Nanobody edits at the surface of a MazEF toxin

The nanobody covers a largely nonpolar patch of its target, formed by strands, helices, neighboring loops and the end of the chain. The target is the mRNA-degrading endonuclease toxin of a Streptomycetaceae MazEF toxin-antitoxin module. Every reported effect, like every structure, rests on computation rather than measurement.

Target sequence: MTEIQRGSVWRVPTVGRDRTVLVVQHNAVIKHHPGGVACLIIQEVEDARDTLLTVVIEEPVRGAVMASDGHQFRPLRFEQGKCLGYLSAEDMERVNTALRAALDL

Starting nanobody sequence: QVQLQESGGGLVQAGGSLRLSCAASGGTISSYAMGWFRQAPGKEREFVAASLWLLDASYYADSVRGRFTISRDNAKNTVYLEMNSLKPEDTAVYYCAAAGLFAPGIRRPESMDFWGQGTQVTVSS

Here is the predicted structure of the unmutated complex.
């Protein structure tokens, strides 16, 4: 299985449907077999609200990263899922900026 | 849910150092934003420091920046506050606190969901 890393985009199975998610969990936490991997939901661009907390990406998939929509997923979900690729460093920094705003930092 | 227990407080001379520990049970610290707050007599509880895993970042109140260091040990499920160059103004009850990993406003006491009982730090002149 591809290693779960911060900045990776995955399709993961959930109850009712598959979800596309961006891993934002710290790599050191992931390495120590966490109970949950912190992620942001990636929505279809057409379905997403266009706010300061929305980051539209084109790679590895076209989508809207929702910095206001954080969830934790068990590592098993990723074993049953598929890694779609990684955000560029530039796009990941846009996400970090949106997270700081969403978290009032 | 998660329970927090501070230790390591005490009486210390101005200019001295002290290390506070916050042991967590009933939950893992990696699932929370973790912070330290303090309350001096006659004052409101104020932000001291926070560790945010999502951004690999630590945040400090201006009054303690450069003197205090927050750190974590996930294997021991413990958060630390290393306090150096202590001043009488640092005298307070220090509290460990936790909020949801995505909770906004971790510098505000009202944003924290779980609190320890507190440990007294007294800095003599």
């Amino acid at each position: 299985m591809t290693e779960i890393q911060r900045g990776s985009v995955w399709r993961v199975p959930t109850v009712g449907r598959d979800r596309t998610v961006l891993v934002v969990q710290h790599n050191a936490v992931i390495k120590h077999h966490p109970g949950g991997v912190a992620c942001l939901i990636i929505q279809e661009v057409e379905d997403a609200r266009d706010t300061l907390l929305t980051v539209v990406i084109e790679e590895p998939v076209r989508g809207a990263v929702m910095a206001s929509d954080g969830h934790q997923f068990r590592p098993l979900r990723f074993e049953q899922g598929k890694c779609l690729g990684y955000l560029s460093a530039e796009d990941m920094e846009r996400v970090n900026t949106a997270l700081r705003a969403a978290l009032d930092l | 849910q998660v329970q927090l227990q501070e230790s390591g407080g005490g009486l210390v001379q101005a200019g001295g150092s002290l290390r506070l520990s916050c042991a967590a049970s009933g939950g893992t610290i990696s699932s929370y934003a973790m912070g330290w707050f303090r309350q001096a007599p006659g004052k409101e509880r104020e932000f001291v420091a926070a560790s945010l895993w999502l951004l690999d970042a630590s945040y400090y109140a201006d009054s303690v920046r450069g003197r205090f260091t927050i750190s974590r040990d996930n294997a021991k499920n413990t958060v630390y506050l290393e306090m150096n160059s202590l001043k009488p103004e640092d005298t307070a009850v220090y509290y460990c606190a936790a909020a949801g990993l995505f909770a906004p406003g971790i510098r505000r006491p009202e944003s924290m969901d779980f609190w320890g009982q507190g440990t007294q730090v007294t800095v003599s002149s």

Numbering runs sequentially along each chain, not by an antibody scheme. In the starting binder, Ser30 of CDR1 rests against target Val29. In CDR2, Trp53 and Asp56 meet target His26, while Leu54 touches target Val24 and forms a backbone hydrogen bond to target Arg6. Binder Leu55 lies against a target helix, and binder Tyr59 against target Leu105. In CDR3, Phe102 sits on the target's strands, and Pro104 through Arg108 follow the target's last residues, Leu103 to Leu105. Each mutant is made from, and compared with, the best design so far.

1. The binder with phenylalanine 102 to methionine is a far weaker predicted hit than the starting design. Phe102 contacts target Val24, Ala38, Leu40, Gly70 and His71, whereas the mutant cannot be placed reliably. Methionine is also nonpolar, which suggests that this patch needs the flat, rigid shape of a ring as well as hydrophobicity.

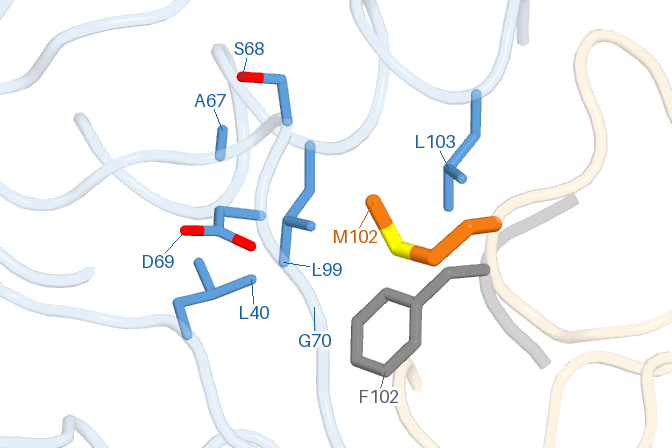
Phenylalanine 102 to methionine is laid onto the earlier pose, with the old side chain gray, the new one orange, and target residues including Leu40, Gly70 and Leu103 blue. Here and below, any dashes link polar atoms that lie close in one sampled model; a bond that most other predictions lack is treated as absent in the text.

2. For binding to the target, leucine 55 to aspartate is predicted to be highly detrimental. Leu55 lies against Asn96, Leu99 and Arg100 of the target helix, and no dependable binding mode emerges with aspartate. Although target Arg100 offers an opposite charge, losing nonpolar contact and partly burying a carboxylate probably cost more than any attraction repays.

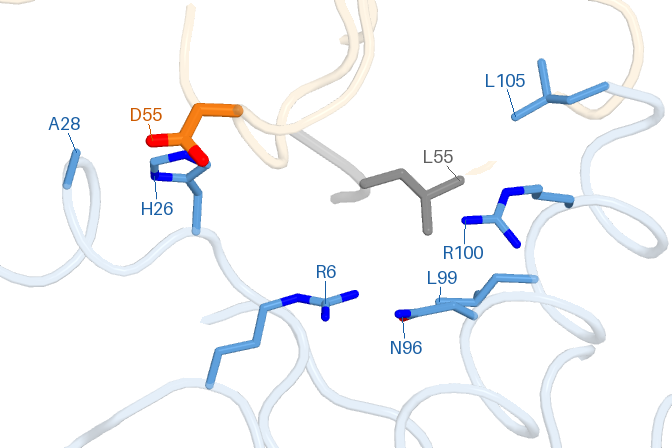
Leucine 55 to aspartate is overlaid on the earlier pose beside target Asn96, Leu99 and Arg100.

3. The alanine 103 to leucine mutant is, by prediction, a severely impaired binder. Binder Ala103 only grazes target Leu103, and the mutant's placement is uncertain. There may be little room for a larger side chain here, though the contacts do not establish this.

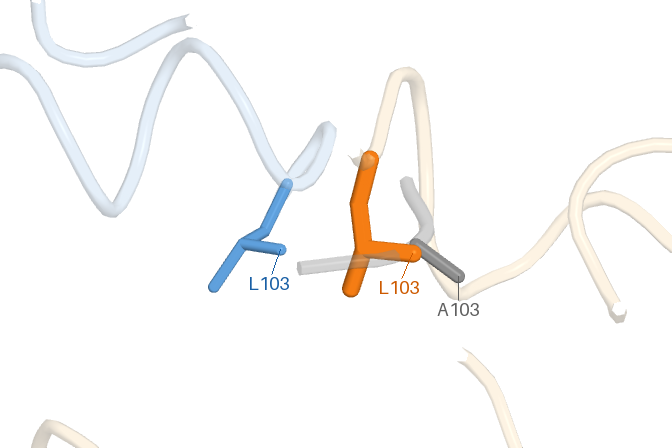
Binder alanine 103 to leucine is shown with the target's Leu103.

4. The tryptophan 53 to leucine mutant, modelled with the target, appears to be a stronger binder. Both side chains rest against target His26, so the contacts do not explain the gain. The smaller leucine may simply fit more easily beside the histidine. This mutant replaces the starting sequence as the best design so far.

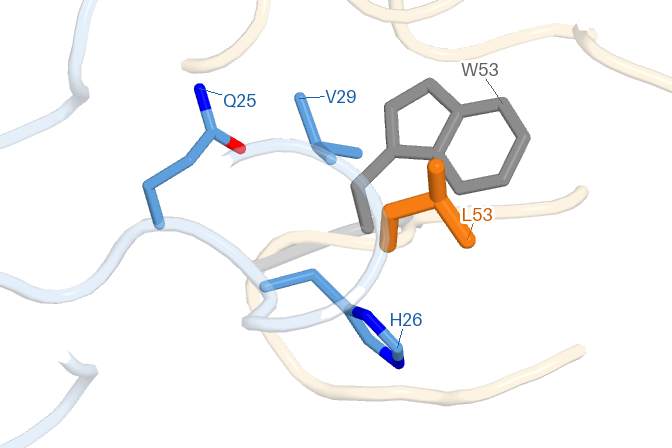
Tryptophan 53 to leucine is shown with target Gln25, His26 and Val29.

5. The joint effect of leucine 52 to asparagine, leucine 53 to tryptophan and serine 58 to threonine on predicted binding is detrimental. Position 52 keeps its marginal contact with target Leu103 and Leu105, and position 58 has no consistent partner before or after. Trp53 reaches target Val29 as well as His26. Undoing the edit of mutant 4 probably contributes to the loss despite that extra contact, but the three effects cannot be separated. None of these edits is kept.

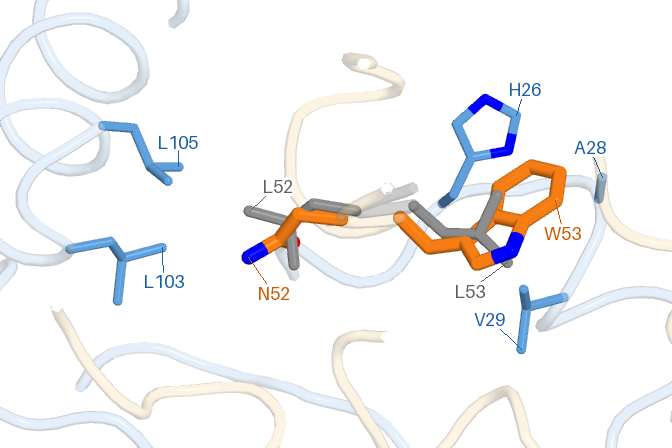
Leucine 53 to tryptophan and leucine 52 to asparagine appear with target His26, Val29, Leu103 and Leu105.

6. With aspartate 56 to glutamine, the predicted affinity falls sharply. Asp56 sits against target His26, while the mutant has no trustworthy position on the target. Glutamine is longer and uncharged, so it may disturb a favorable pairing of a short carboxylate with the histidine ring, although no salt bridge is seen there.

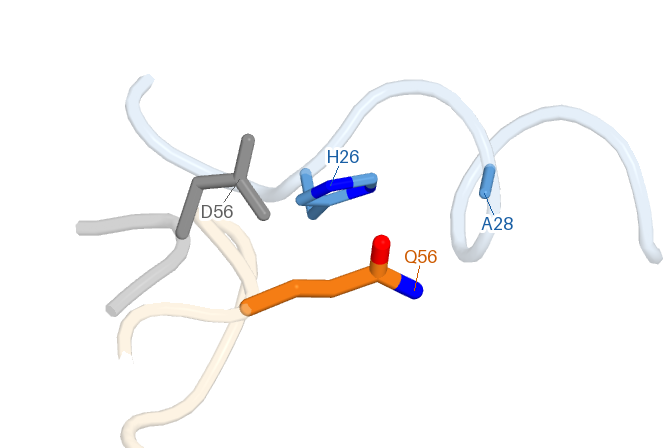
Aspartate 56 to glutamine is superimposed on the earlier pose near target His26 and Ala28.

7. The binder with phenylalanine 102 to threonine is a much weaker predicted hit than the best design so far. In that design the ring covers target Val24, Ala38, Gly70 and His71; with threonine, the complex is poorly defined. A small, partly polar side chain probably cannot span this patch.

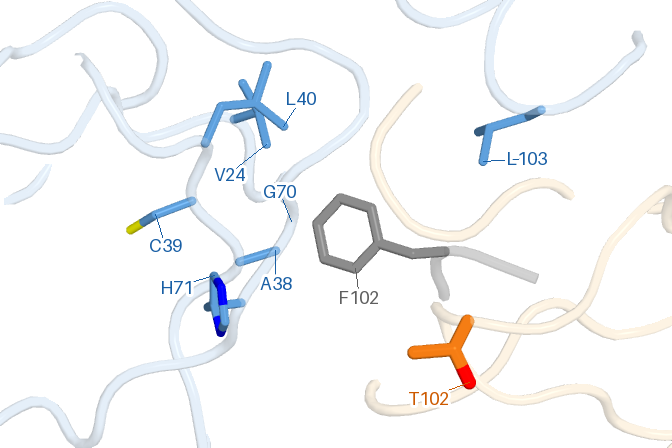
Phenylalanine 102 to threonine is laid onto the earlier pose among target Val24, Ala38, Gly70 and His71.

8. For target binding, leucine 52 to aspartate is computed to be strongly detrimental. Leu52 only brushes target Leu103 and Leu105, yet the mutant has no reliable binding mode. Mutant 5 keeps those contacts with the similarly sized asparagine, which suggests that a negative charge is poorly tolerated beside these leucines.

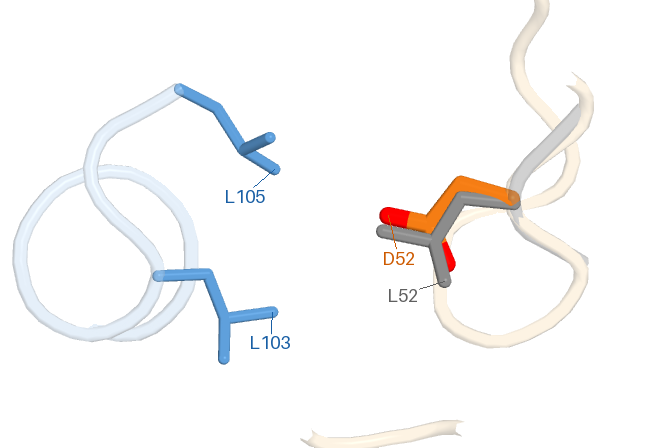
Leucine 52 to aspartate is overlaid on the earlier pose next to target Leu103 and Leu105.

9. The phenylalanine 102 to tyrosine mutant is predicted to be a greatly impaired binder. The ring's contacts with target Val24, Ala38, Gly70 and His71 give way to an uncertain placement. Tyrosine adds only a hydroxyl, which may clash with the target or become buried without a hydrogen-bond partner. An aromatic ring alone seems insufficient.

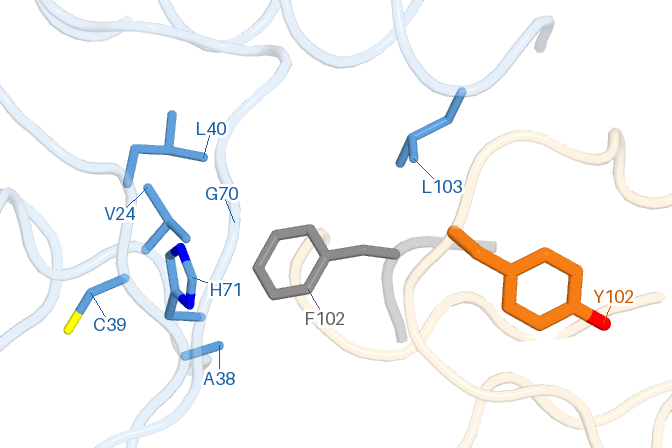
Phenylalanine 102 to tyrosine is superimposed on the earlier pose with target Val24, Ala38, Leu40 and Gly70.

10. The phenylalanine 102 to glutamate mutant, as modelled, looks a far weaker binder. No credible arrangement replaces the ring's packing against target Val24, Ala38, Gly70 and His71. A carboxylate is costly to remove from water, and this mostly nonpolar patch probably offers little in return.

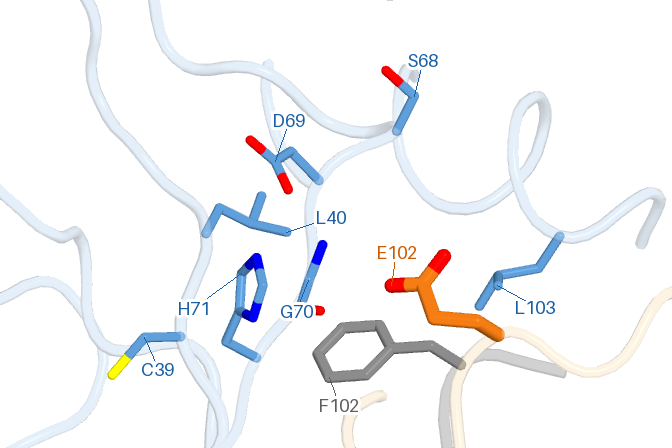
Phenylalanine 102 to glutamate is laid onto the earlier pose near target Leu40, Asp69, Gly70 and His71.

11. The effect of leucine 101 to asparagine on predicted binding is very unfavorable. Leu101 makes only glancing contact with target Gln25, Ala38, Gln72 and Leu103, yet the mutant cannot be positioned with confidence. Such light contacts hardly account for the loss. A nonpolar side chain here may help support the CDR3 shape that presents binder residue 102.

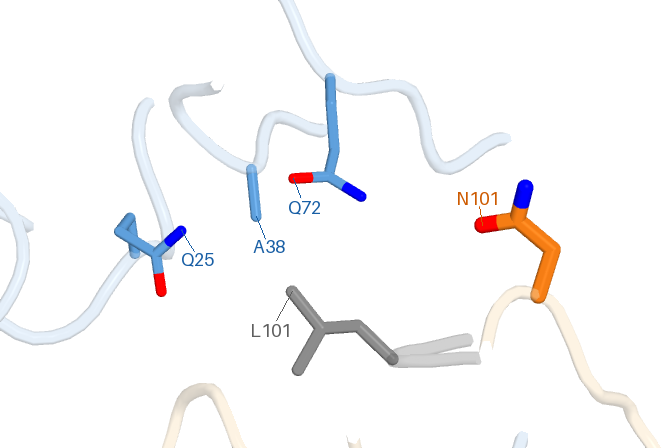
Leucine 101 to asparagine is overlaid on the earlier pose with target Gln25, Ala38 and Gln72.

12. With serine 31 to asparagine, the expected affinity rises. Ser31 has no lasting contact with the target, whereas the longer Asn31 just reaches target Gln72. Elsewhere, binder Arg107 regains a hydrogen bond to the backbone of target Leu105 that is also seen in the starting design. The benefit may therefore reflect a small adjustment across the interface as well as the new polar contact. Asn31 joins Leu53 in the best design so far.

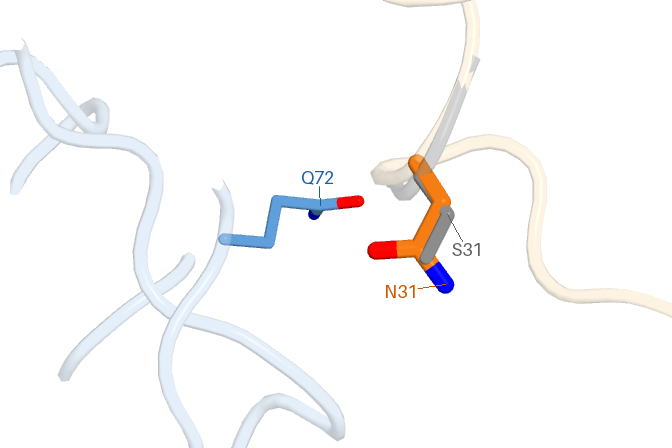
Serine 31 to asparagine is shown with target Gln72.

13. The binder with serine 30 to valine, leucine 101 to methionine and phenylalanine 102 to tryptophan is a stronger predicted hit than the best design so far. Val30 keeps the contact with target Val29 and adds target His33, which binder framework residue Asn74 now also meets. Met101 lightly touches target Ala38, Gln72 and Leu103, as Leu101 does, but misses Gln25. Trp102 retains target Ala38, Leu40 and Gly70 while giving up packing against Val24 and His71. Valine plausibly widens the nonpolar contact, and tryptophan preserves a flat ring face without tyrosine's hydroxyl, but no single edit can be credited. All three are carried forward.

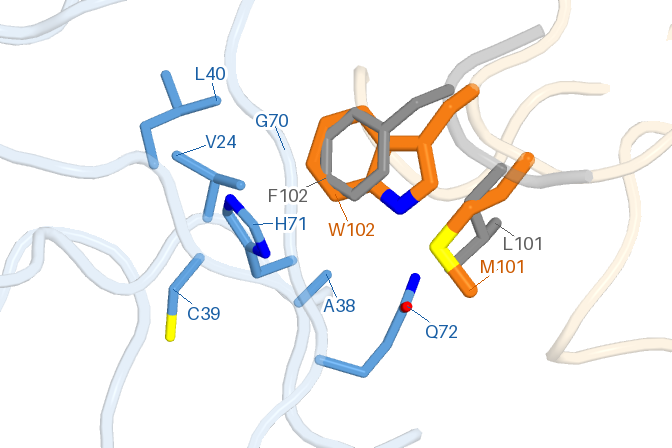
Phenylalanine 102 to tryptophan and leucine 101 to methionine appear with target Ala38, Leu40, Gly70 and Gln72.

14. For binding to the target, methionine 101 to proline is predicted to be severely detrimental. The faint contacts of Met101 with target Ala38, Gln72 and Leu103 are lost, and Pro101 finds no stable partner. Proline restricts the backbone and lacks an amide hydrogen, so it may also distort the loop beside binder Trp102.

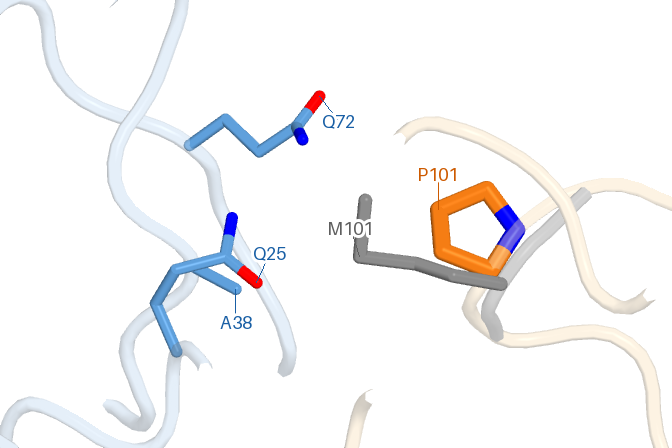
Methionine 101 to proline is shown with target Gln25, Ala38 and Gln72.

15. The aspartate 56 to serine mutant is computed to be a much poorer binder. Asp56 lies firmly against target His26, which Ser56 only skims. Both a longer and a shorter neutral side chain fare badly here, suggesting that aspartate's charge, its reach or both matter.

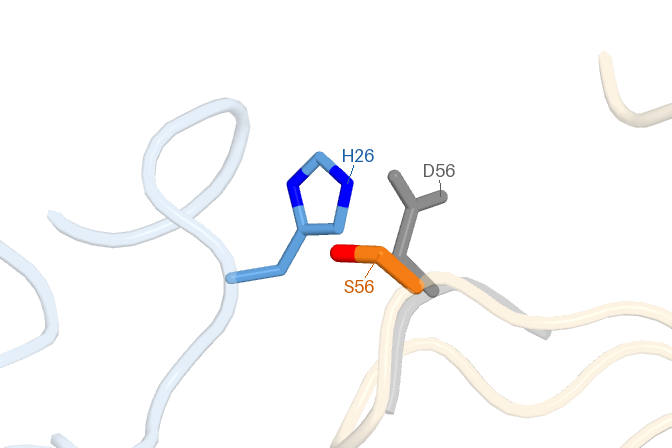
Aspartate 56 to serine is shown beside target His26.

16. The arginine 107 to serine mutant, modelled in the complex, seems a weaker binder. In the best design so far, Arg107 makes only light contact with target Asp104 and Leu105, and Ser107 makes none consistently. A long, positive side chain may benefit from attraction to this acidic end of the target even without a firm hydrogen bond. Arg107 is retained.

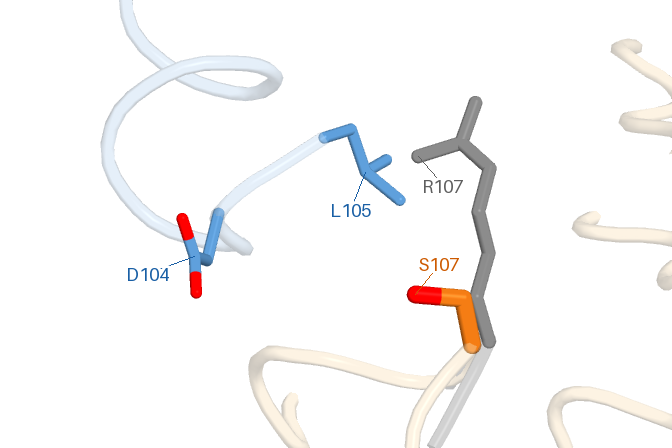
Arginine 107 to serine is shown with target Asp104 and Leu105.

The best design overall is mutant 13, which is predicted to bind far better than the starting nanobody and has a confidently modelled interface. It carries serine 30 to valine, serine 31 to asparagine, tryptophan 53 to leucine, leucine 101 to methionine and phenylalanine 102 to tryptophan.

Final nanobody sequence: QVQLQESGGGLVQAGGSLRLSCAASGGTIVNYAMGWFRQAPGKEREFVAASLLLLDASYYADSVRGRFTISRDNAKNTVYLEMNSLKPEDTAVYYCAAAGMWAPGIRRPESMDFWGQGTQVTVSS

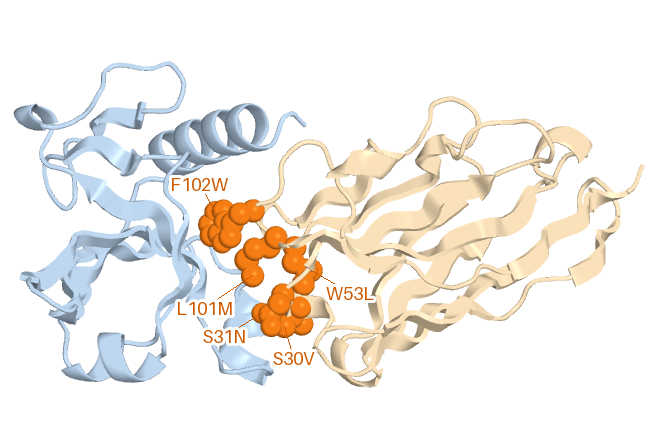
The whole final complex is shown with the target pale blue, the binder pale orange, and side chains that differ from the start as orange spheres.

Against this target, the predictions favor an interface carried by CDR2 and CDR3. In CDR3, they favor a large, mostly nonpolar aromatic residue at position 102 over target Ala38, Leu40 and Gly70: phenylalanine, or tryptophan in the company of binder Val30 and Met101. Beside it, they favor leucine or methionine at 101, a small alanine at 103 and arginine at 107. The final design also keeps a backbone hydrogen bond from binder Gly105 to target Leu103 and a salt bridge from binder Arg108 to target Asp104, although no edit tests either.

In CDR2, the predictions favor leucine at 53 and aspartate at 56 against target His26, with nonpolar leucine at 55 against the target helix. In CDR1, they favor asparagine at 31 and, as part of a combined change, valine at 30 near target Val29 and His33. They disfavor negative charge at binder positions 52, 55 and 102; methionine, threonine or tyrosine at 102; asparagine or proline at 101; the bulk of leucine at 103; and the neutral replacements tried for Asp56 and Arg107.